# Reading an antibody interface with a DUF488 family protein

The starting design is an antibody Fv that sits against a DUF488 family protein from Actinomycetes, touching it with both chains.

Target sequence: MGAVIKRVYDEASEADGFRVLVDRLWPRGVSRDRAAIDLWLKDVAPSPDLRIRWHVGSEGWDDFVEDYRGELASNPAVDELRMLHVEHPLLTLVYASRDTERNHAVILQEFLDRSEGAPRTVADDNSESSVDQQA

Starting design: VH: QVQLVQSGAEVKKPGSSVKVSCKASGYTFTDYSISWVRQAPGQGLEYLGYIIAFNGLTNYNDKFKGRVTITADKSTSTAYMELSSLRSEDTAVYYCARSVGATTPISLDVWGQGTMVTVSS VL: DVVMTQSPLSLPVTLGQPASISCRSSQSVLGYFFQSYVYWFQQRPGQSPRRLIYKNPFRSSGVPDRFSGSGSGTDFTLKISRVEAEDVGVYYCMQGLQSPPTFGQGTKLEIK

Predicted structure:
């Protein structure tokens, strides 16, 4: 099962399963006891420097994607998240960004999916595991 | 609509076994775990164990370990609970219930209708 | 095992009046962060349990807003702001964090 992403400001649903906040900073205007967050895994978020470069606009989306993927490739928090996903088939990565299409949670979701459900891992017999696989 | 439908009532003799089925519909069976809970007449709720539908891993309440076996058949979206070496104190209504996630926390969001199991000589 | 202790065990209530049921856990039921893994169930006469509250204090889908959960740490409360005839039954708390999950003894709510 692939992880799902959802904005922290959207209504929590029990169907979200285990809810993991993947932002480095606590979302503004969100009560901790009403957010229905099961775990705050801030160490899986982009590094402070990378987050700043993206937010101030000194780095474009494609570069942000590459840099964040590079951080995730060696990040121990990704291993923790993979273990949580084994334990919780319904896992929701919760984020605060207003841009629902271009944010770090989208990249994280894709990073996790490539190693869990990628047909390339099973079908590597055709030589070409050019598909990104998470650690 | 999400639904758990259980097999019908059973009357059993001491020392025998009973196997209760729980058929799930209206959702993706492998996204949830199935728990079993029982209720003796006039009494409260007692947890037996669960099965994680997608991988078949189980966890049992130690009080029933060795006597309870929980299984699942993904192809029919059905979970089963078998209780062996039955005694009169095993007389109860047996419920299945589902939870989001594979392990704790256990939440029991939808319940089956219950299966009365009567153990008498 | 975590012991869940409910009070009162019997709760006669006048129709239209509030009701309050306490549940105390013998140890913490707090997860990794801020969530308390306490759940409340209603069992009407002759029926299966129905969940009212999940991860206290969140109301399950389809549950009327006259039902609310509160509390933290080891002390939790289910409140019914105005009791209706259909609320007759037995109410159970449960902790779902530690194996095995454990239930309170039940509180029988009756209309006076």
């Amino acid at each position: 099962m692939g992880a799902v992403i959802k904005r922290v400001y959207d209504e929590a649903s029990e169907a979200d399963g285990f809810r993991v906040l993947v932002d480095r900073l606590w979302p503004r205007g969100v009560s901790r006891d009403r957010a229905a967050i099961d775990l705050w895994l801030k160490d899986v978020a982009p590094s402070p420097d990378l987050r700043i470069r993206w937010h101030v606009g000194s780095e474009g989306w494609d570069d942000f994607v590459e840099d964040y993927r590079g951080e995730l490739a060696s990040n121990p928090a990704v291993d923790e998240l993979r273990m949580l996903h084994v334990e919780h088939p319904l896992l929701t990565l919760v984020y605060a960004s207003r841009d629902t299409e271009r944010n770090h949670a989208v990249i994280l979701q894709e990073f996790l999916d490539r190693s869990e459900g990628a047909p390339r891992t099973v079908a590597d017999d055709n030589s070409e595991s050019s598909v990104d696989q998470q650690a | 609509q999400v639904q758990l439908v259980q097999s019908g009532a059973e009357v059993k003799k001491p020392g025998s076994s009973v196997k209760v089925s729980c058929k799930a519909s209206g959702y993706t069976f492998t996204d949830y775990s199935i728990s079993w809970v029982r209720q003796a007449p006039g009494q409260g709720l007692e947890y037996l164990g669960y099965i994680i539908a997608f991988n078949g891993l189980t966890n049992y309440n130690d009080k029933f370990k060795g006597r309870v076996t929980i299984t699942a058949d993904k192809s029919t979206s059905t979970a089963y609970m078998e209780l062996s070496s039955l005694r009169s104190e095993d007389t109860a209504v047996y419920y299945c219930a589902r939870s989001v996630g594979a392990t704790t926390p256990i939440s029991l969001d939808v319940w089956g209708q219950g299966t009365m199991v009567t153990v008498s000589s | 095992d975590v012991v869940m202790t409910q009070s009162p065990l019997s709760l006669p209530v006048t129709l239209g009046q509030p009701a309050s049921i306490s549940c105390r856990s013998s140890q913490s039921v707090l997860g990794y962060f801020f969530q308390s893994y306490v759940y409340w169930f209603q069992q009407r006469p002759g029926q299966s349990p129905r969940r009212l509250i999940y991860k206290n204090p969140f109301r399950s889908s389809g549950v009327p807003d006259r039902f609310s959960g509160s509390g933290s740490g080891t002390d939790f409360t289910l409140k019914i702001s105005r009791v209706e005839a259909e609320d007759v039954g037995v109410y159970y708390c449960m902790q779902g964090l530690q194996s095995p999950p454990t239930f309170g003894q039940g509180t029988k709510l009756e209309i006076k």

Residues are numbered sequentially along each chain, not by an antibody convention. The light chain covers much of the target stretch from Arg32 to Trp40 and also meets target Glu14, while the heavy-chain loops lie over target Glu87 to Leu90. All structures and binding outcomes here are computed, not measured in a laboratory. Each round is compared with the current lead, initially the starting design.

## Heavy-chain p.Thr104Asn and light-chain p.Lys55Glu

Heavy-chain Thr104 in CDR-H3 grazes target His88, and light-chain Lys55 in CDR-L2 forms a salt bridge with target Asp38. Does p.Thr104Asn with p.Lys55Glu favour or disfavour binding?

The pair strongly disfavours predicted binding, and no reliable bound arrangement emerges. Glutamate probably repels target Asp38, though the asparagine may also contribute.

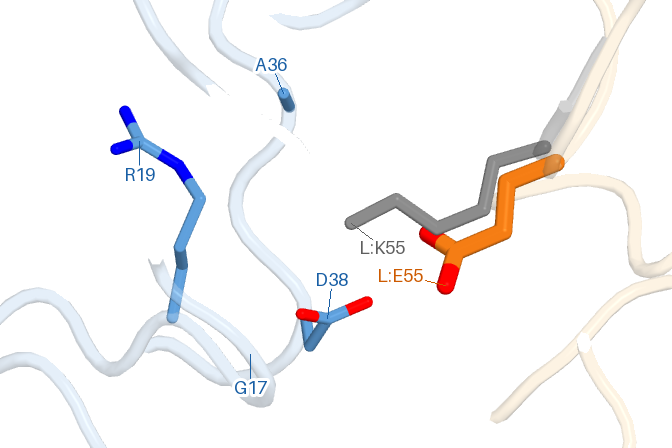
Light-chain p.Lys55Glu is overlaid on the earlier pose near target Arg19 and Asp38, with the old side chain gray, the new one orange and target residues blue. The close-ups each come from a single predicted structure, whose polar contacts are dashed; some don't hold up in repeat predictions, and the text doesn't count them.

## Light-chain p.Phe34Asp and p.Lys55Glu

Light-chain Phe34 in CDR-L1 rests against target Arg32, while light-chain Lys55 pairs with target Asp38. Does the variant with p.Phe34Asp and p.Lys55Glu retain less affinity than the current lead?

Yes, it is predicted to retain far less, and its placement is uncertain. The charge reversal shared with the previous round is the likeliest cause, but neither round isolates it.

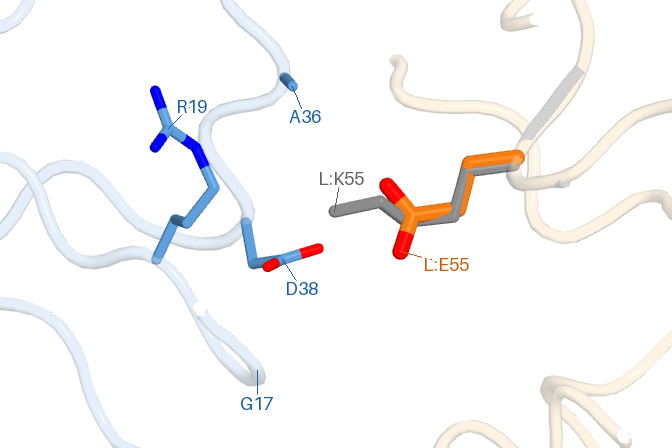
Light-chain p.Lys55Glu is overlaid on the earlier pose beside target Ala36 and Asp38.

## Heavy-chain p.Ile52Leu and light-chain p.Phe34Tyr

Heavy-chain Ile52 in CDR-H2 has no lasting target contact, whereas light-chain Phe34 touches target Arg32. Is binding enhanced by p.Ile52Leu with p.Phe34Tyr?

Yes, predicted binding is enhanced, and both mutations are carried forward. Leucine still has no steady partner, tyrosine keeps the contact with target Arg32, and heavy-chain Ala102 loses its backbone hydrogen bond and packing with target Glu87. These contacts do not explain the gain.

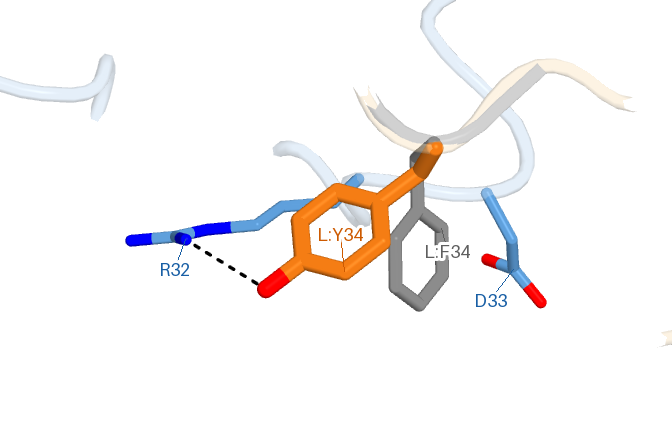
Light-chain p.Phe34Tyr is shown beside target Arg32 and Asp33.

## Light-chain p.Gln35Leu

Light-chain Gln35 in CDR-L1 lies against target Ala36. Does p.Gln35Leu leave affinity unchanged?

No, computed affinity increases, and this becomes the current lead. Leucine spans target Ala36, Ile37 and Asp38. Light-chain Tyr32 and Phe33 gain contacts with target Leu84 and Leu39 respectively, and light-chain Tyr34 hydrogen-bonds to the backbone of target Arg32, although heavy-chain Phe54 leaves target Pro89. The nonpolar side chain seems to seat the whole loop more snugly.

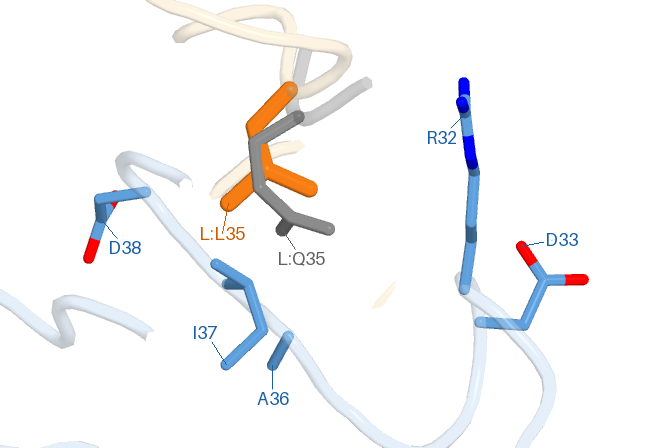
Light-chain p.Gln35Leu is shown with target Ala36, Ile37 and Asp38.

## Heavy-chain p.Asp109Tyr

Heavy-chain Asp109 in CDR-H3 sits near target Glu14, another negative charge. Is the p.Asp109Tyr variant a stronger binder than the current lead?

No, it is predicted to be weaker. Tyrosine touches target Glu14, but heavy-chain Val100 loses target Leu90 and light-chain Phe33 loses target Leu39. Aspartate may support the loop's shape in a way that outweighs any repulsion.

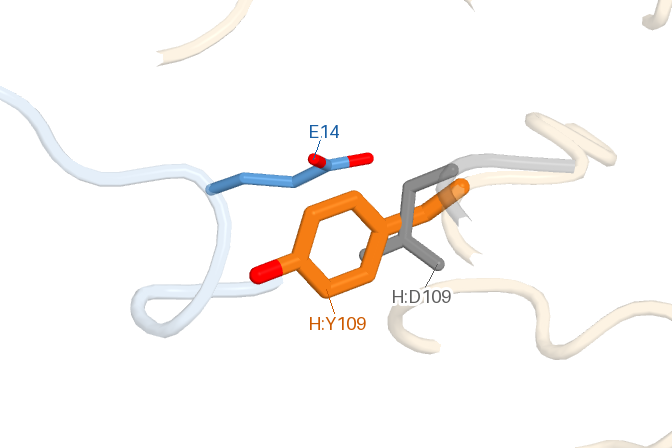
Heavy-chain p.Asp109Tyr is shown next to target Glu14.

## Heavy-chain p.Ala53Pro

Heavy-chain Ala53 in CDR-H2 makes no consistent target contact. Should p.Ala53Pro be avoided?

Not necessarily; its predicted effect is about neutral, and the current lead stays. Proline also lacks a steady partner. Heavy-chain Leu52 and Phe54 reach target Pro89 while light-chain Phe33 loses target Leu39, shifts that may cancel out.

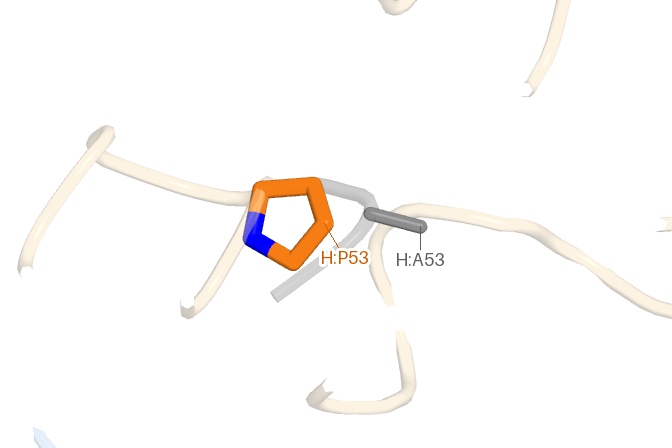
Heavy-chain p.Ala53Pro is shown with no target residue near enough to draw.

## Light-chain p.Phe58Asn

Light-chain Phe58 in CDR-L2 covers target Asp33 and Ala36. Does p.Phe58Asn favour or disfavour binding?

It strongly disfavours modelled binding. Asparagine only brushes those residues, and CDR-L1 loses contacts with target Leu39 and Leu84, although heavy-chain Phe54 regains target Pro89. A small polar amide probably cannot replace the ring's broad packing surface.

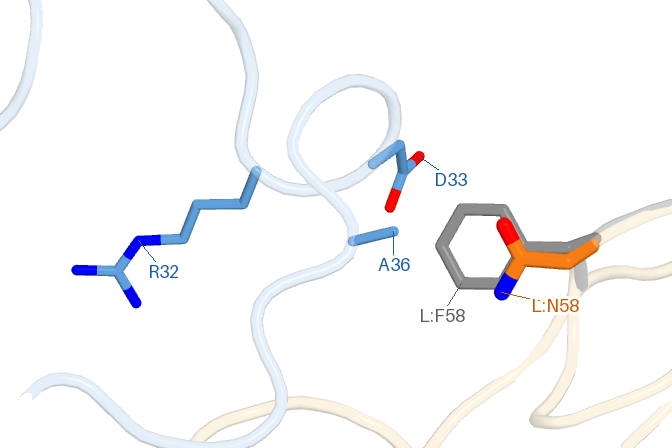
Light-chain p.Phe58Asn is shown with target Arg32, Asp33 and Ala36.

## Light-chain p.Tyr34Glu and p.Phe58Met

In the current lead, light-chain Tyr34 hydrogen-bonds to the target backbone at Arg32, Ala36 and Ile37, and leans on target Arg32 and Ile37. Light-chain Phe58 covers target Asp33 and Ala36. Does the variant with p.Tyr34Glu and p.Phe58Met retain less affinity?

Yes, it is expected to retain less. Glutamate forms a salt bridge with target Arg32 but lacks tyrosine's backbone bonds, and methionine touches only target Ala36. Light-chain Phe33 gains a backbone hydrogen bond with target Asp38 while losing target Arg32 and Leu39. The new polar contacts apparently cannot make up for what the rings provide.

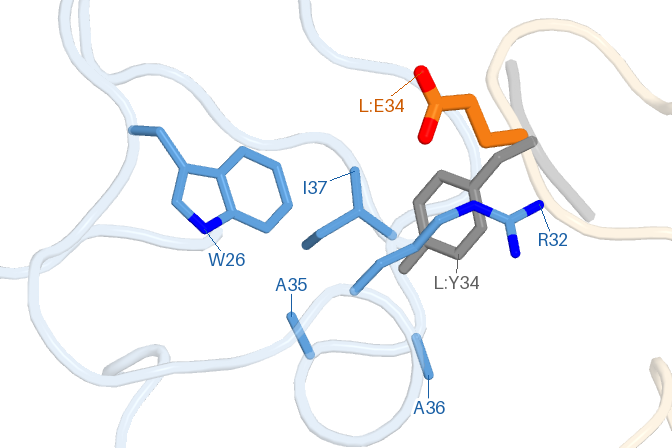
Light-chain p.Tyr34Glu is shown among target Trp26, Arg32, Ala36 and Ile37.

## Light-chain p.Tyr34Phe and p.Leu35Val

Light-chain Tyr34 bonds to the target backbone, and light-chain Leu35 lies along target Ala36 to Asp38. Is binding enhanced by p.Tyr34Phe with p.Leu35Val?

No, predicted binding is greatly diminished, with no dependable pose. Phenylalanine lacks the hydroxyl, and valine is shorter and branches nearer the backbone. Since the starting design accommodates this phenylalanine, the valine or the combination may be responsible.

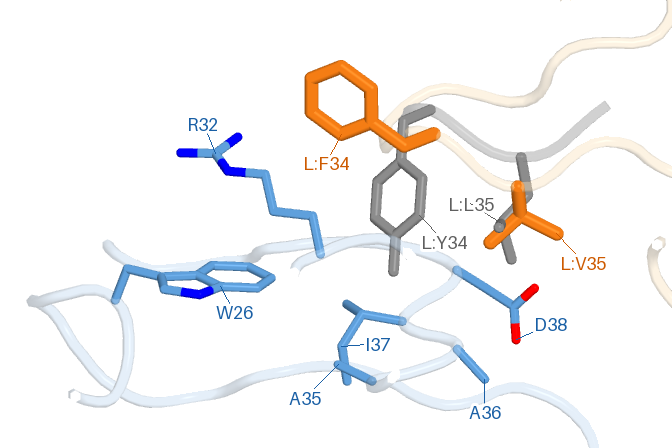
Light-chain p.Tyr34Phe and p.Leu35Val are shown with target Arg32, Ala36, Ile37 and Asp38.

## Heavy-chain p.Ala102Asn and light-chain p.Tyr37Arg

Heavy-chain Ala102 in CDR-H3 touches target His88, and light-chain Tyr37 in CDR-L1 hydrogen-bonds to target Asp38. Do p.Ala102Asn and p.Tyr37Arg leave affinity intact?

No, computed affinity drops sharply, and the antibody cannot be placed reliably. Arginine may have unsuitable geometry despite its complementary charge, or asparagine may crowd target His88.

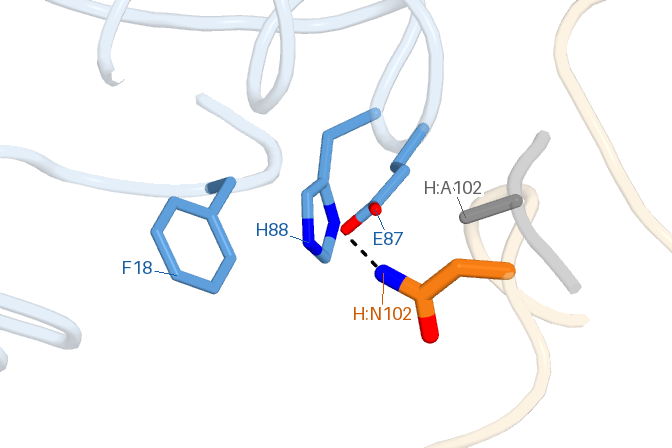
Heavy-chain p.Ala102Asn is shown near target Phe18, Glu87 and His88.

## Heavy-chain p.Asp31Val

Heavy-chain Asp31 in CDR-H1 rests on target Leu90. Is the p.Asp31Val variant a stronger binder than the current lead?

Yes, it is predicted to be stronger, and it takes over as the lead. Valine meets target Met1, Pro89 and Leu90, although heavy-chain Val100 loses target Leu90 and light-chain Tyr32 loses target Leu84. Removing a carboxylate from this nonpolar patch probably helps, since it is costly to shield from water.

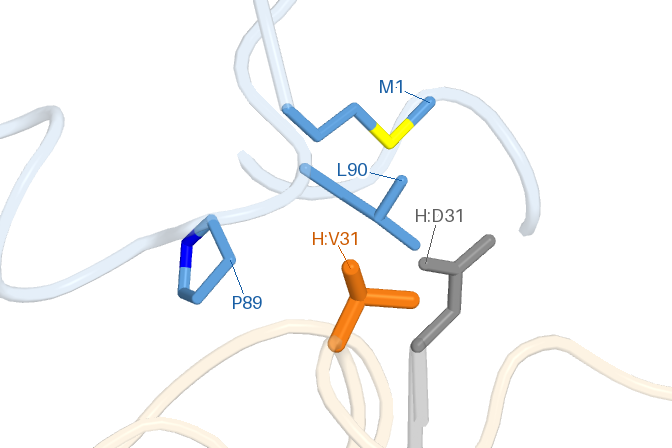
Heavy-chain p.Asp31Val is shown with target Met1, Pro89 and Leu90.

## Light-chain p.Leu35Asn

Light-chain Leu35 presses against target Ala36, Ile37 and Asp38. Should p.Leu35Asn be avoided?

Yes, predicted binding drops. Asparagine keeps target Ala36 and hydrogen-bonds to target Asp38 and the Ile37 backbone, while light-chain Phe58 reaches target Arg34. However, light-chain Tyr34 loses its bonds to the target backbone. Like the original glutamine, this amide seems to support the neighbouring tyrosine less well than leucine does.

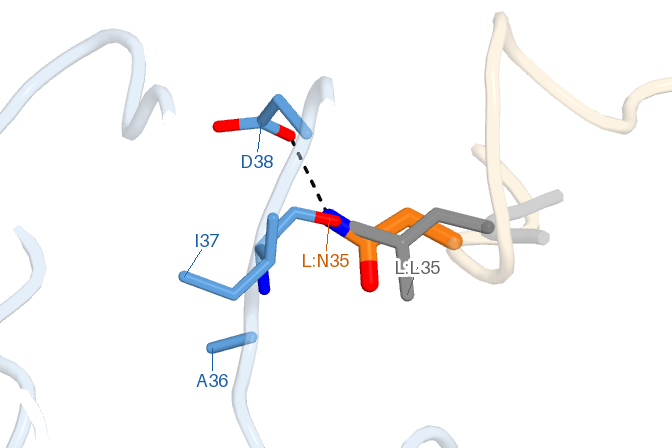
Light-chain p.Leu35Asn is shown beside target Ala36, Ile37 and Asp38.

## Heavy-chain p.Thr104Asp

Heavy-chain Thr104 now hydrogen-bonds through its backbone to target His88. Does p.Thr104Asp favour or disfavour binding?

It strongly disfavours predicted binding, leaving no trustworthy pose. A backbone bond could survive a side-chain swap, so that contact alone does not explain the loss. Threonine may hold the loop in shape, which would also fit the earlier round containing asparagine here.

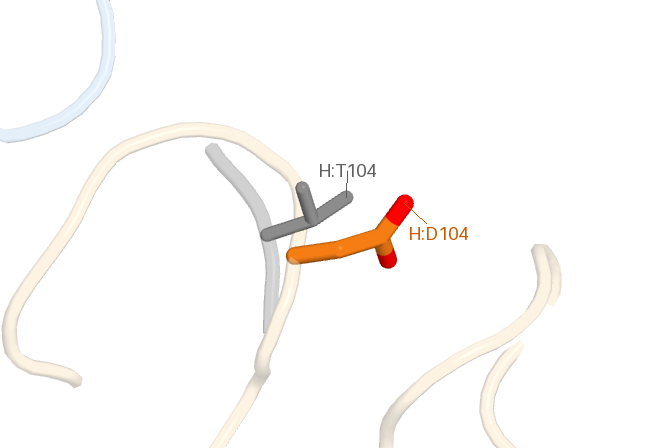
Heavy-chain p.Thr104Asp is shown with no target residue within drawing range.

## Heavy-chain p.Val31Arg

Heavy-chain Val31 touches target Met1, Pro89 and Leu90. Does the p.Val31Arg variant retain less affinity than the current lead?

No, its computed affinity is about the same, and valine stays. Arginine touches only target Leu90, which heavy-chain Val100 also regains. This suggests that the earlier gain owes more to removing aspartate than to valine's particular fit.

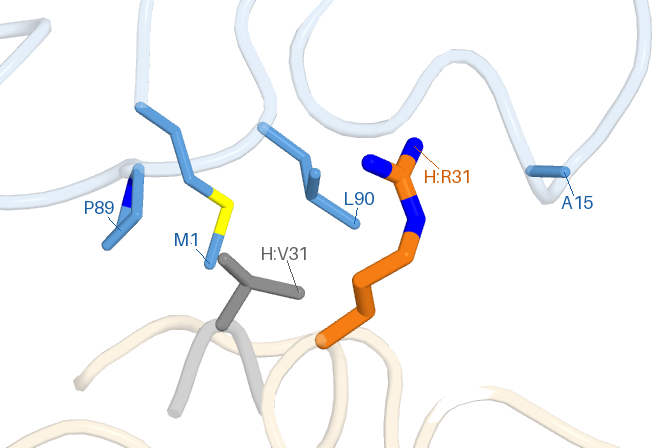
Heavy-chain p.Val31Arg is shown with target Met1, Ala15, Pro89 and Leu90.

## Heavy-chain p.Asp109Gly and light-chain p.Tyr54His

Target Glu14 lies near heavy-chain Asp109 and against Tyr54 of the light-chain framework. Is binding enhanced by p.Asp109Gly with p.Tyr54His?

No, modelled binding is diminished. Both new residues merely skim target Glu14. Glycine may loosen the loop, or the smaller ring may give up useful packing. Again, removing the like charge brings no net benefit.

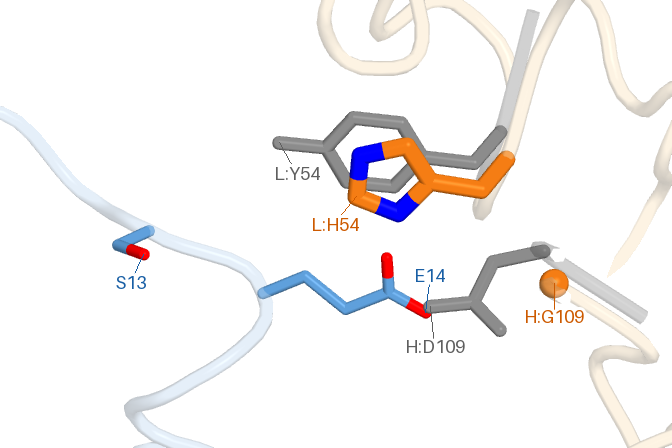
Light-chain p.Tyr54His and heavy-chain p.Asp109Gly are shown near target Ser13 and Glu14.

## Heavy-chain p.Gly101Val and light-chain p.Tyr32Phe

Heavy-chain Gly101 in CDR-H3 makes only faint contact with target Glu87 to Leu90, and light-chain Tyr32 in CDR-L1 sits against target Phe18 and Leu39. Do p.Gly101Val and p.Tyr32Phe leave affinity unchanged?

No, predicted affinity increases, and both are carried forward. Valine packs against target Pro89 and Leu90, and phenylalanine adds target Leu84. Heavy-chain Phe54 and Val100 regain target Pro89 and Leu90 respectively, and heavy-chain Thr103 forms a backbone hydrogen bond with target Glu87, while CDR-H1 gives up target Pro89 and Leu90. Both mutations plausibly suit their nonpolar surroundings, but neither can be credited alone.

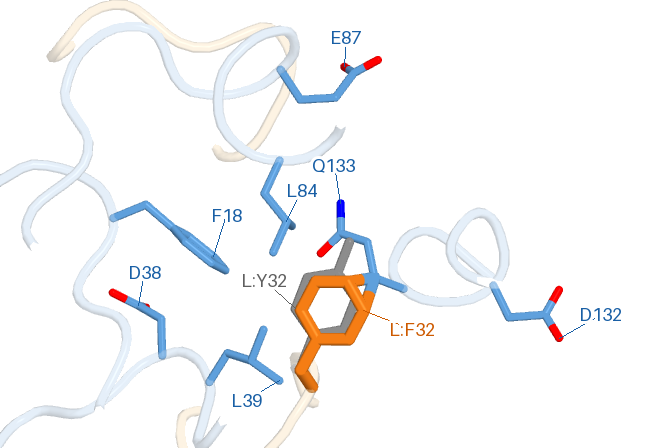
Light-chain p.Tyr32Phe is shown among target Phe18, Leu39 and Leu84.

## Heavy-chain p.Phe54Leu and p.Val101Gly

Heavy-chain Phe54 in CDR-H2 touches target Met1 and Pro89, and heavy-chain Val101 covers target Pro89 and Leu90. Is the variant with p.Phe54Leu and p.Val101Gly a stronger binder?

No, it is predicted to be weaker. Leucine keeps only target Pro89, and glycine just grazes target Glu87 and His88. CDR-H1 returns to target Pro89 and Leu90, but CDR-H3 loses packing with target Glu14 and His88 and its backbone bond with target Glu87. Reduced bulk at either position could account for the decline.

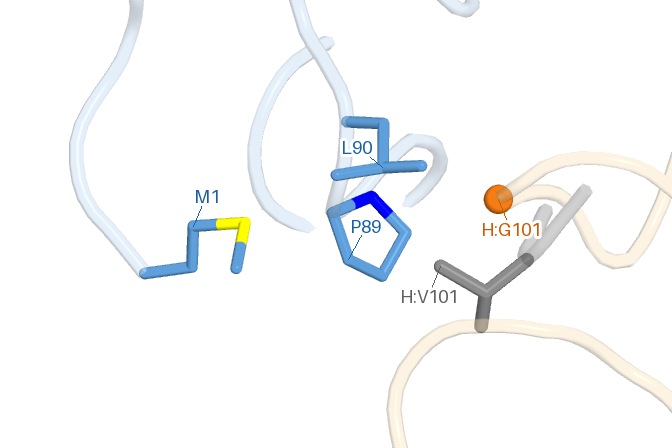
Heavy-chain p.Val101Gly is shown with target Met1, Pro89 and Leu90.

## What does this target want from a binder?

The best design overall carries heavy-chain p.Asp31Val, p.Ile52Leu and p.Gly101Val with light-chain p.Tyr32Phe, p.Phe34Tyr and p.Gln35Leu. Its predicted binding is far better than that of the starting design, with moderate confidence in the modelled interface.

Final design: VH: QVQLVQSGAEVKKPGSSVKVSCKASGYTFTVYSISWVRQAPGQGLEYLGYILAFNGLTNYNDKFKGRVTITADKSTSTAYMELSSLRSEDTAVYYCARSVVATTPISLDVWGQGTMVTVSS VL: DVVMTQSPLSLPVTLGQPASISCRSSQSVLGFFYLSYVYWFQQRPGQSPRRLIYKNPFRSSGVPDRFSGSGSGTDFTLKISRVEAEDVGVYYCMQGLQSPPTFGQGTKLEIK

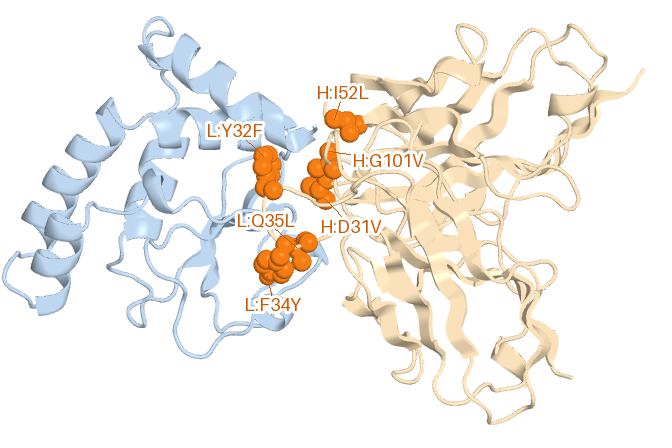
The final complex shows the target in pale blue, the binder in pale orange and the side chains that differ from the start as orange spheres.

The predictions favour an aromatic, largely nonpolar CDR-L1. Light-chain Phe32 meets target Phe18, Leu39 and Leu84, and the unvaried light-chain Phe33 lies against target Trp26 and Trp40. Light-chain Tyr34 bonds to the target backbone, apparently helped by leucine beside it. In CDR-L2, light-chain Phe58 supplies a broad ring over target Asp33 and Ala36. The target's acids have complementary partners: light-chain Lys55 and Tyr37 for target Asp38, and light-chain Arg51 and Tyr54 for target Glu14.

Around target Pro89 and Leu90, the predictions favour nonpolar bulk from heavy-chain Phe54, Val100 and Val101, though their separate shares are unresolved. Heavy-chain position 31 does better with valine or arginine than with aspartate, and heavy-chain Thr104 and Asp109 appear worth keeping.

They argue against polar amides at light-chain positions 35 and 58, aspartate at heavy-chain position 104 and, probably, an acid facing target Asp38. An added hydrogen bond or salt bridge is not expected to help when it costs the packing and backbone bonds already there.